The target is the transcriptional regulator MraZ from Burkholderia orbicola: MFQGASALTLDAKGRMSVPSRYREALQGQAEGRVTVTKHPDGCLLLFPRPEWEVFRAKIAALPMDAHWWRRIFLGNAMDVDLDSAGRILVSPELRMAAGLEKEVMLLGMGSHFELWDSQTYNAKEQAAMAQGMPDALKNFTF

The starting design is an 85-residue minibinder: SDGGLSEYQIMKMMYEEVKKAKSVKEIKKIGDAYIKKYPKLKSFKLHFNLMVRFQSLDDIKEAIENAVPVDKEEDEAEKAKEEQQ

Here is the predicted structure of the unmutated complex.
């Protein structure tokens, strides 16, 4: 169960040091294997490989009129592994797709992560807070 | 003015103080002072504020350590070898 936000730095090669608190879980649950793909909101999705397999099956089962979303999620997926120093490499193509620069935010989203450019995340979070809760959550109580 | 210090030198100096801090509040004081003093850290301000906002003491120390650039002397020596070839 991954939760919380981490402000991290990509090195010159595009490697991200995964926070130490997540490395043990990724090694134990996934043997350090991660799959990265695009998210339509402008971030990247990072899945431990077993959770990627669950997500992949859901996407493959979508109706035919969702074909572009299958292309976005499956067609852009790249398998990456934690290296011996606990880093993952984010390819130049995926960094460009998500507008990632040196400073990034890694969000724990339960079974997976989102990886955002930090400036983009801050702007989108502020905009979302200003819009208020969407209609889908109008009956939600805390 | 940053007095001719490189980003590496400034970030390294900041990290050496940060690793000794015993609270997020202390880290915030240290980082705010460095960002105010050194123009080369102006672009780091948002990222530092996000670290302090979201992360625990140990996670912030780790994040700042990993934000320190690679040793500039080694990078320049490697580039000089490549240029001779």
């Amino acid at each position: 169960m991954f939760q919380g936000a981490s402000a991290l730095t990509l090195d010159a090669k595009g490697r991200m040091s995964v926070p130490s608190r997540y490395r043990e879980a990724l090694q134990g649950q996934a043997e350090g294997r991660v799959t990265v793909t695009k998210h339509p909101d402008g971030c990247l999705l990072l899945f431990p490989r077993p959770e990627w397999e669950v997500f992949r099956a859901k996407i493959a089962a979508l109706p035919m009129d969702a074909h572009w979303w299958r292309r976005i999620f499956l067609g852009n997926a790249m398998d990456v592994d934690l290296d011996s120093a606990g880093r993952i490499l984010v390819s130049p193509e995926l960094r460009m797709a998500a507008g990632l620069e040196k400073e990034v935010m890694l969000l724990g989203m339960g079974s997976h992560f989102e990886l955002w450019d930090s400036q983009t995340y801050n702007a989108k979070e502020q905009a979302a807070m200003a819009q208020g809760m969407p209609d889908a959550l109008k009956n939600f109580t805390f | 003015s940053d007095g001719g210090l490189s980003e590496y030198q400034i970030m390294k100096m900041m990290y050496e103080e940060v690793k000794k801090a015993k609270s997020v509040k202390e880290i915030k004081k240290i980082g705010d002072a460095y960002i105010k003093k050194y123009p080369k850290l102006k672009s780091f301000k948002l990222h530092f504020n996000l670290m302090v906002r979201f992360q625990s003491l140990d996670d912030i120390k780790e994040a700042i350590e990993n934000a320190v650039p690679v040793d500039k002397e080694e990078d320049e020596a490697e580039k000089a070898k490549e240029e001779q070839q």

The binder's third helix lies across MraZ strand residues A5, A7, L8, E103 and M105, and reaches the target's Q119 and E125. Its fourth helix meets a polar patch at the target's S20 and R21. All structures and outcomes here are computed predictions, not measurements. Every mutation is in the binder, and each variant is built on and compared with the best design so far, the incumbent.

## Variant 1: A67K

A67, in the fourth helix, only grazes the target's T9. True or false: the A67K variant is predicted to bind less tightly than the starting design.

Result: False; predicted binding is tighter, and A67K is kept. The lysine rests against T9, despite a nearby like charge on the target's K102. Elsewhere, binder F54 gains contact with target Y121, binder V70 reaches T9, and binder D71 forms a salt bridge with K102. These gains may outweigh the repulsion.

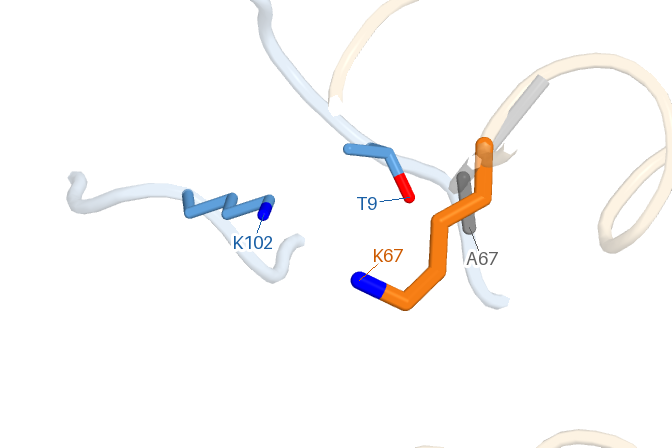
A67K, with the old side chain in gray, the new one in orange, and target T9 and K102 in blue. These views use one predicted model apiece and draw its polar contacts as dashes; the text goes by what most predictions agree on, which may be fewer bonds.

## Variant 2: F54N

F54, in the third helix, lies against target A5, M105 and Y121. True or false: with F54N, the modelled binder no longer binds as well as the incumbent.

Result: False; it is predicted to bind about as well, and the incumbent stays. Asparagine keeps only the A5 contact, which suggests that the aromatic ring is dispensable.

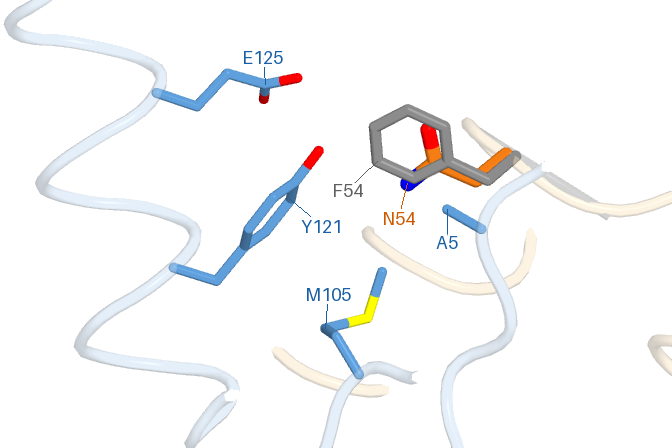
F54N beside target A5, M105, Y121 and E125.

## Variant 3: F54W

F54W enlarges the ring that touches target A5, M105 and Y121. Would ordering it be expected to give a better binder?

Result: No, a worse one in the prediction, so it is dropped. Tryptophan touches only A5, while binder M51 loses target A7 and binder R53 loses its salt bridge to target E125. The extra bulk probably disturbs how the helix sits.

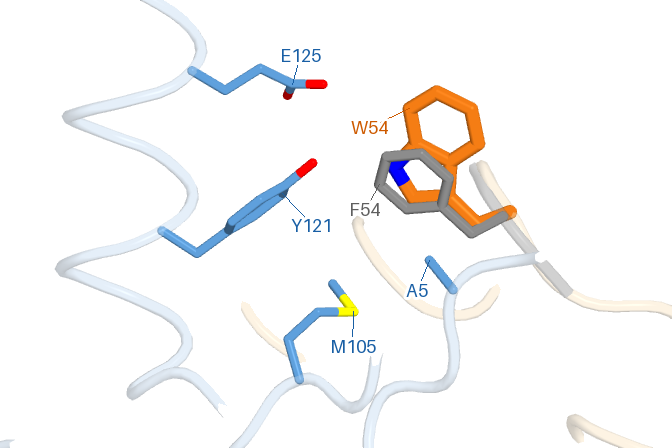
F54W beside target A5, M105, Y121 and E125.

## Variant 4: P39S and F54N

In the third helix, P39 has no lasting contact with MraZ, while F54 touches target A5, M105 and Y121. Does combining P39S with F54N weaken predicted binding?

Result: No, it slightly strengthens it in the model, and both mutations carry forward. S39 stays off the interface, and N54 touches A5. Since F54N alone is neutral, the gain may come from P39S or from the pairing; the contacts do not explain it.

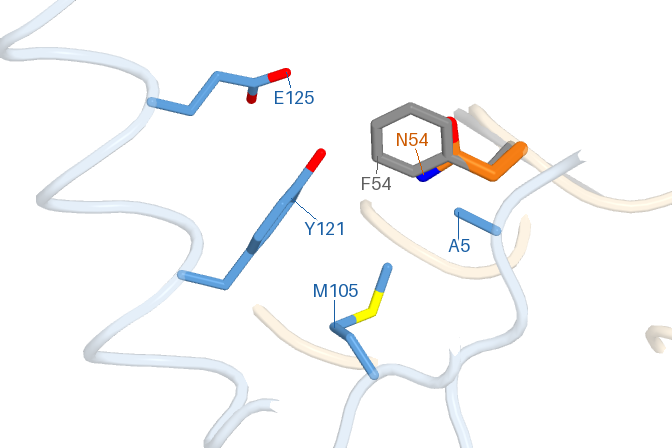
F54N with target A5, M105, Y121 and E125.

## Variant 5: P69A

P69 sits in the fourth helix without a consistent target contact. Would P69A strengthen the modelled grip?

Result: Yes, predicted binding improves slightly, and P69A is kept. Alanine also stays clear of MraZ, and some contacts fade, including binder K67 with target T9. Proline lacks the backbone NH that a helix uses for hydrogen bonding, so the benefit may be a more regular helix.

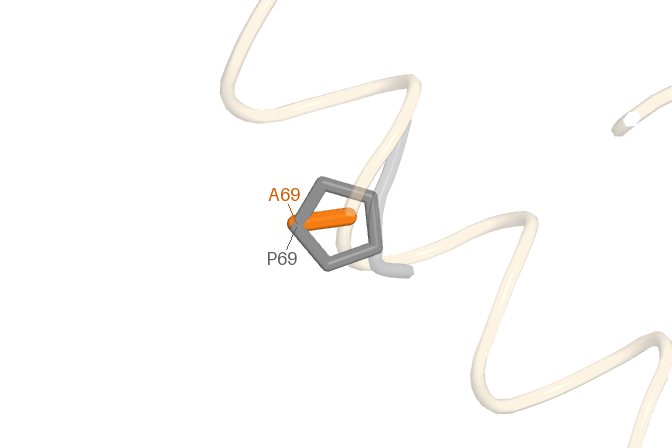
P69A, with no target residue close enough to draw.

## Variant 6: N66Q

N66, in the fourth helix, just brushes target S17. Does N66Q strengthen the binder's predicted hold?

Result: No, computed binding stays roughly where it is, and N66 remains. The longer glutamine settles against S17, but that contact appears to add little.

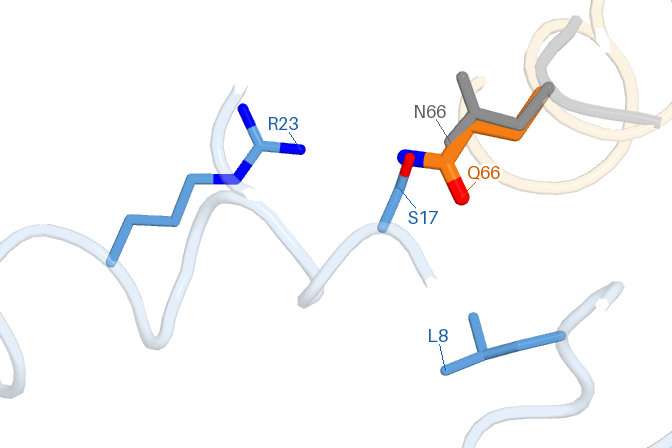
N66Q near target L8, S17 and R23.

## Variant 7: L46Q

L46, in the third helix, leans on target Q119 and N122. True or false: the L46Q variant is predicted to bind less tightly than the incumbent.

Result: False; predicted binding is slightly tighter, and L46Q is kept. Glutamine only skims those residues, so added contact is not the explanation. An amide may simply suit this polar surface better than leucine does.

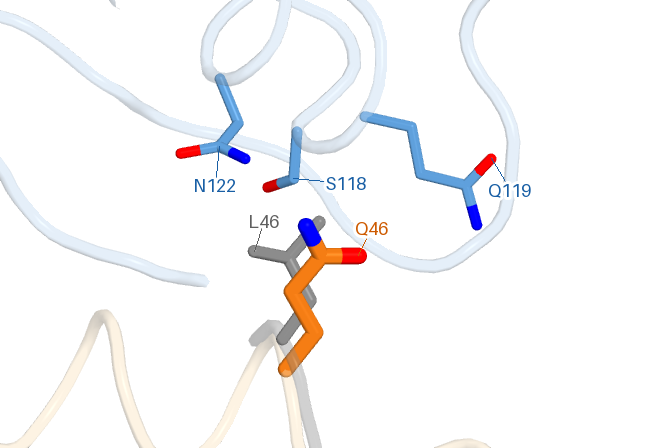
L46Q beside target S118, Q119 and N122.

## Variant 8: E74L

E74, in the fourth helix, forms a salt bridge with target K102. True or false: with E74L, predicted binding falls short of the incumbent's.

Result: True, it is predicted to bind far less well, and E74 stays. Leucine makes only glancing contact with target A12 and K102, and binder V70 loses target L10. Removing a negative charge from beside the lysine is the likely cost.

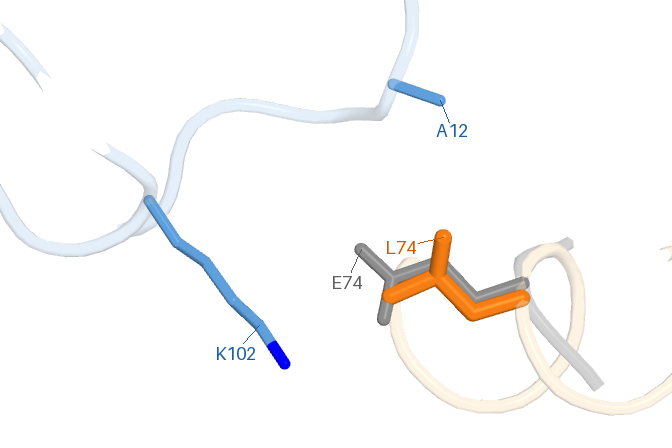
E74L near target A12 and K102.

## Variant 9: D71Q

One helical turn earlier, binder D71 also pairs with target K102. Would ordering D71Q be expected to give a better binder?

Result: No, the prediction is far worse, and D71 stays. Neutral glutamine hardly reaches K102, and binder H47 loses its hydrogen bond to target S118. A new salt bridge from binder E73 to target R87 does not compensate. Position 71 seems to need charge as well as polarity.

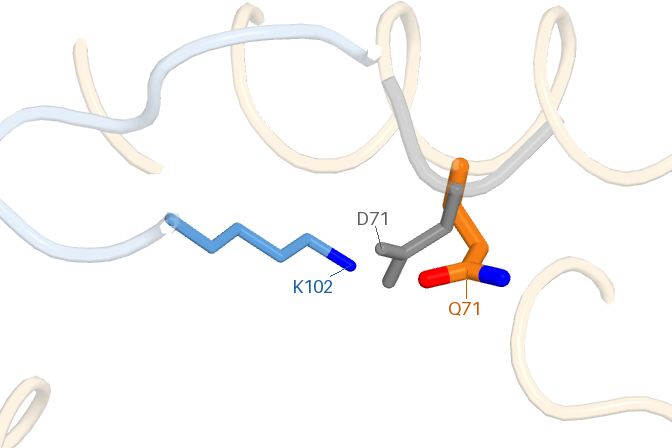
D71Q beside target K102.

## Variant 10: L50Q

L50, in the third helix, rests on target M105. Does L50Q weaken predicted binding?

Result: No, it strengthens modelled binding and joins the incumbent. Glutamine keeps the M105 contact and adds a hydrogen bond to target N122, which binder Q46 now also touches more fully. Its methylenes and amide tip plausibly suit this boundary between nonpolar and polar surface.

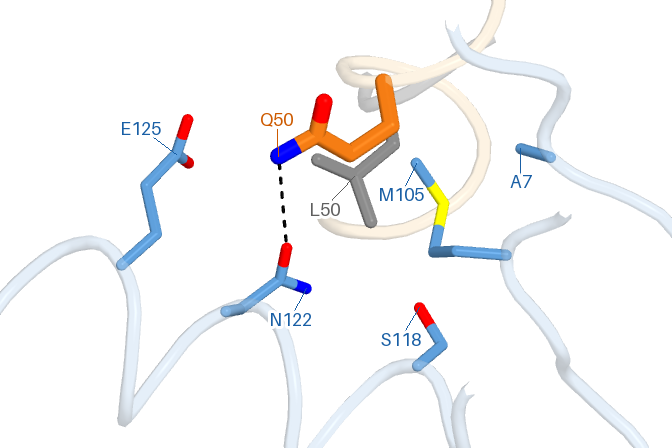
L50Q among target A7, M105, S118, N122 and E125.

## Variant 11: D59W

D59, in the fourth helix, lies against target R21 and forms a salt bridge with it. Would D59W strengthen the modelled grip?

Result: No, the predicted grip is much weaker, so D59 stays. Tryptophan still touches R21, but the salt bridge is gone and some third-helix contacts loosen. An aromatic surface apparently cannot stand in for the charge.

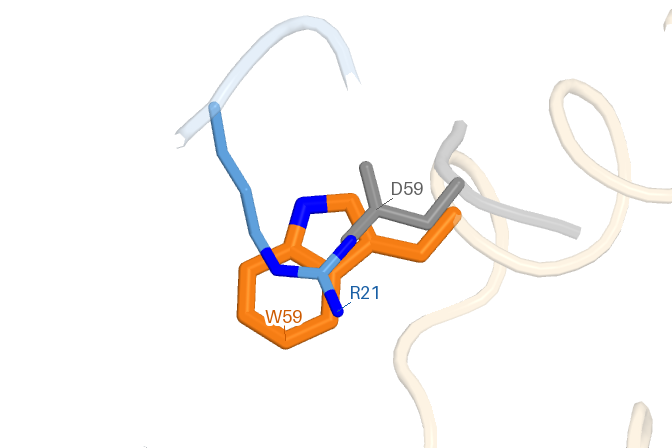
D59W beside target R21.

## Variant 12: N66S

Binder N66 makes only a faint contact with target S17. Does shortening it with N66S strengthen the predicted hold?

Result: No, computed binding is about the same, and the incumbent stands. Serine likewise just brushes S17. With longer and shorter polar residues both neutral, this position seems to contribute little.

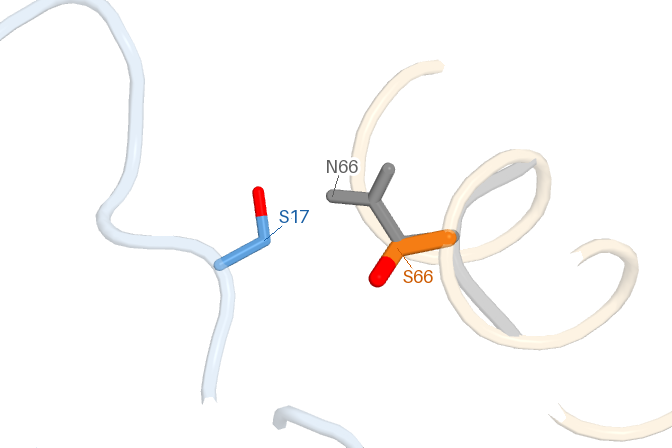
N66S beside target S17.

## Variant 13: H47Q

H47, in the third helix, nestles against target A7, E103 and V104, and hydrogen bonds to MraZ's S118 and L8 backbone. True or false: the H47Q variant is predicted to bind less tightly than the incumbent.

Result: True, predicted binding is weaker, and H47 stays. Glutamine retains L8 and E103 and adds a hydrogen bond to target T9, but gives up A7, V104 and S118. The ring probably combines shape and hydrogen bonding better than a flexible amide can.

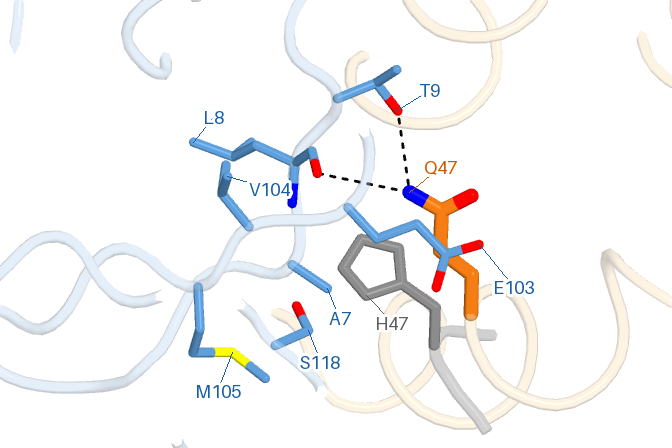
H47Q among target A7, L8, T9, E103, V104, M105 and S118.

## Variant 14: Q50H

Binder Q50 touches target M105 and hydrogen bonds to target N122. True or false: with Q50H, the modelled binder no longer binds as well as the incumbent.

Result: True, it is predicted to bind less well, and Q50 stays. Histidine preserves both interactions, so the contacts leave the drop unexplained.

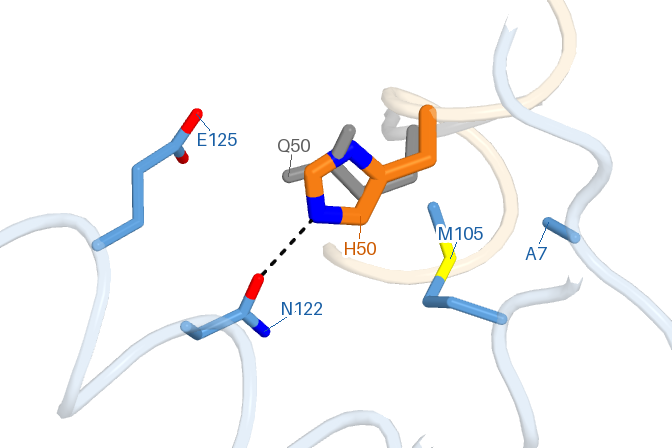
Q50H among target A7, M105, N122 and E125.

## Variant 15: Q46S and E62Y

Binder Q46 rests on target N122. E62, in the fourth helix, hydrogen bonds to the backbone and side chain of target S20 and forms a salt bridge with target R23. Would ordering Q46S with E62Y be expected to give a better binder?

Result: No, a far worse one in the prediction, and neither mutation is kept. Serine scarcely reaches target Q119 and N122. Tyrosine lies against target S17, P19 and R23 but loses glutamate's polar bonds. That loss is a plausible cause, though this variant cannot separate the two mutations.

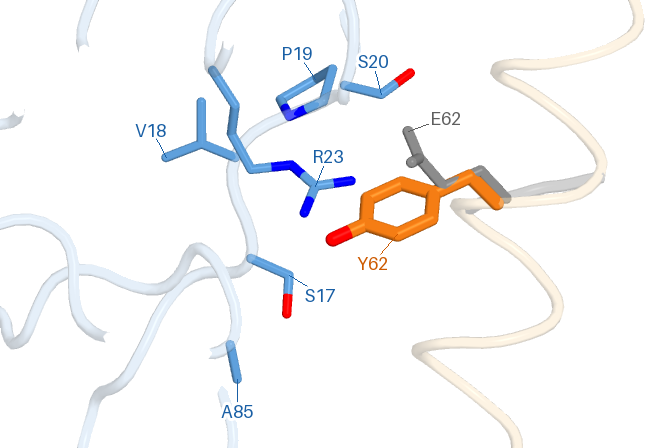
E62Y near target S17, P19, S20 and R23.

## Variant 16: Q46L

Q46L restores the original leucine where glutamine now touches target N122. Does it weaken predicted binding?

Result: Yes, modelled binding weakens, and Q46 stays. Leucine still touches N122, but binder Q50 loses its hydrogen bond to that residue. This agrees with variant 7 and suggests that a polar neighbour also helps Q50 engage.

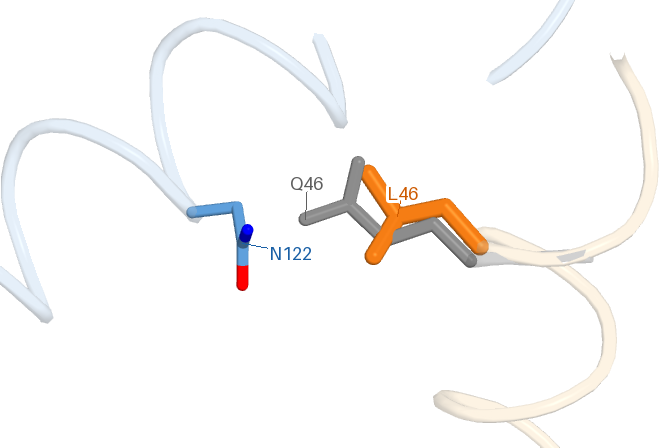
Q46L beside target N122.

## Variant 17: R53A

R53, in the third helix, forms a salt bridge with target E125. Would R53A strengthen the modelled grip?

Result: No, predicted binding stays roughly level, and the incumbent is unchanged. Alanine has no lasting target contact, while binder Q50 sits more snugly against target N122. Either the bridge is worth little, as exposed ion pairs often are, or that adjustment offsets its loss.

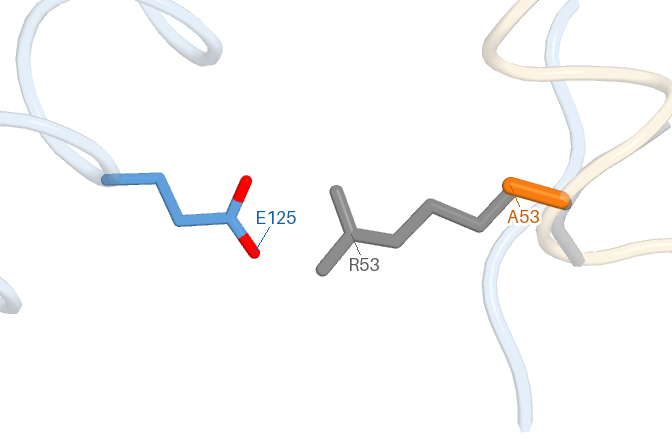
R53A near target E125.

## Variant 18: S43K and N54S

In the third helix, S43 grazes target E103 and N54 rests on target A5. Do S43K and N54S together strengthen the predicted hold?

Result: No, computed binding is about the same, and neither is kept. K43 still only grazes E103, forming no salt bridge. S54 keeps the A5 contact and adds a hydrogen bond to its backbone, while binder E62 loses its bridge to target R23. Gains and losses may cancel.

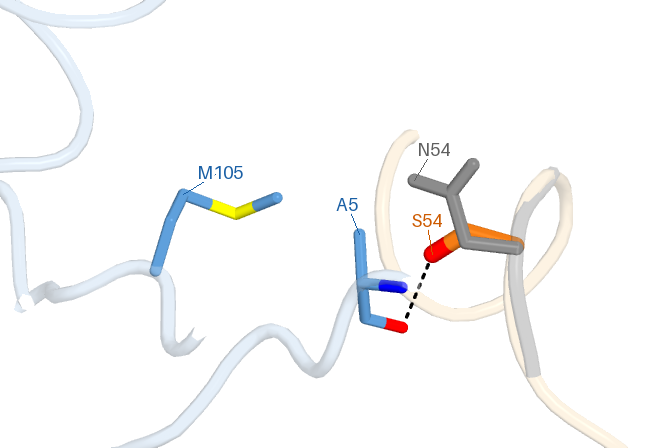
N54S beside target A5 and M105.

## Variant 19: E62V

Binder E62 hydrogen bonds to target S20 and pairs with target R23. True or false: the E62V variant is predicted to bind less tightly than the incumbent.

Result: True, predicted binding is far weaker, and E62 stays. Valine loses those bonds and merely brushes target S17. The binder shifts on MraZ, with its N54 leaving target A5 for a backbone hydrogen bond with target R21. This single mutation suggests that glutamate anchors the binder's position.

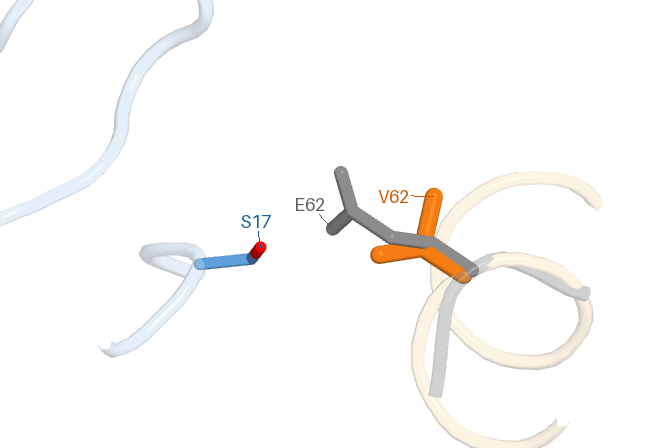
E62V near target S17, with the old binder laid onto the new pose.

## What MraZ wants from a binder

The best design is variant 10, carrying P39S, L46Q, L50Q, F54N, A67K and P69A. It is predicted to bind far better than the starting design, and its interface is modelled with confidence.

Its sequence is: SDGGLSEYQIMKMMYEEVKKAKSVKEIKKIGDAYIKKYSKLKSFKQHFNQMVRNQSLDDIKEAIENKVAVDKEEDEAEKAKEEQQ

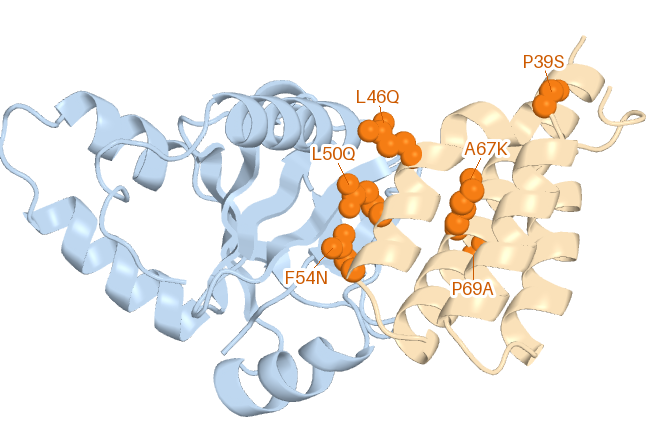
The final complex, with MraZ in pale blue, the binder in pale orange, and side chains that differ from the start as orange spheres.

The predictions most strongly favor acidic side chains along the binder's fourth helix: D59 for target R21, E62 for target S20 and R23, and both D71 and E74 for target K102. They also prefer lysine to alanine at binder position 67 and, slightly, alanine to proline at 69.

On the third helix, they favor side chains that combine close contact with polarity: histidine at 47 against target A7, L8, V104 and S118, glutamine at 50 between target M105 and N122, and glutamine at 46 beside it. Binder positions 53 and 66 look tolerant, and 54 accepts asparagine as readily as phenylalanine.

The predictions argue above all against trading any of those fourth-helix acids for an uncharged residue. They also disfavor leucine at 46, glutamine at 47, leucine or histidine at 50, and the bulk of tryptophan at 54.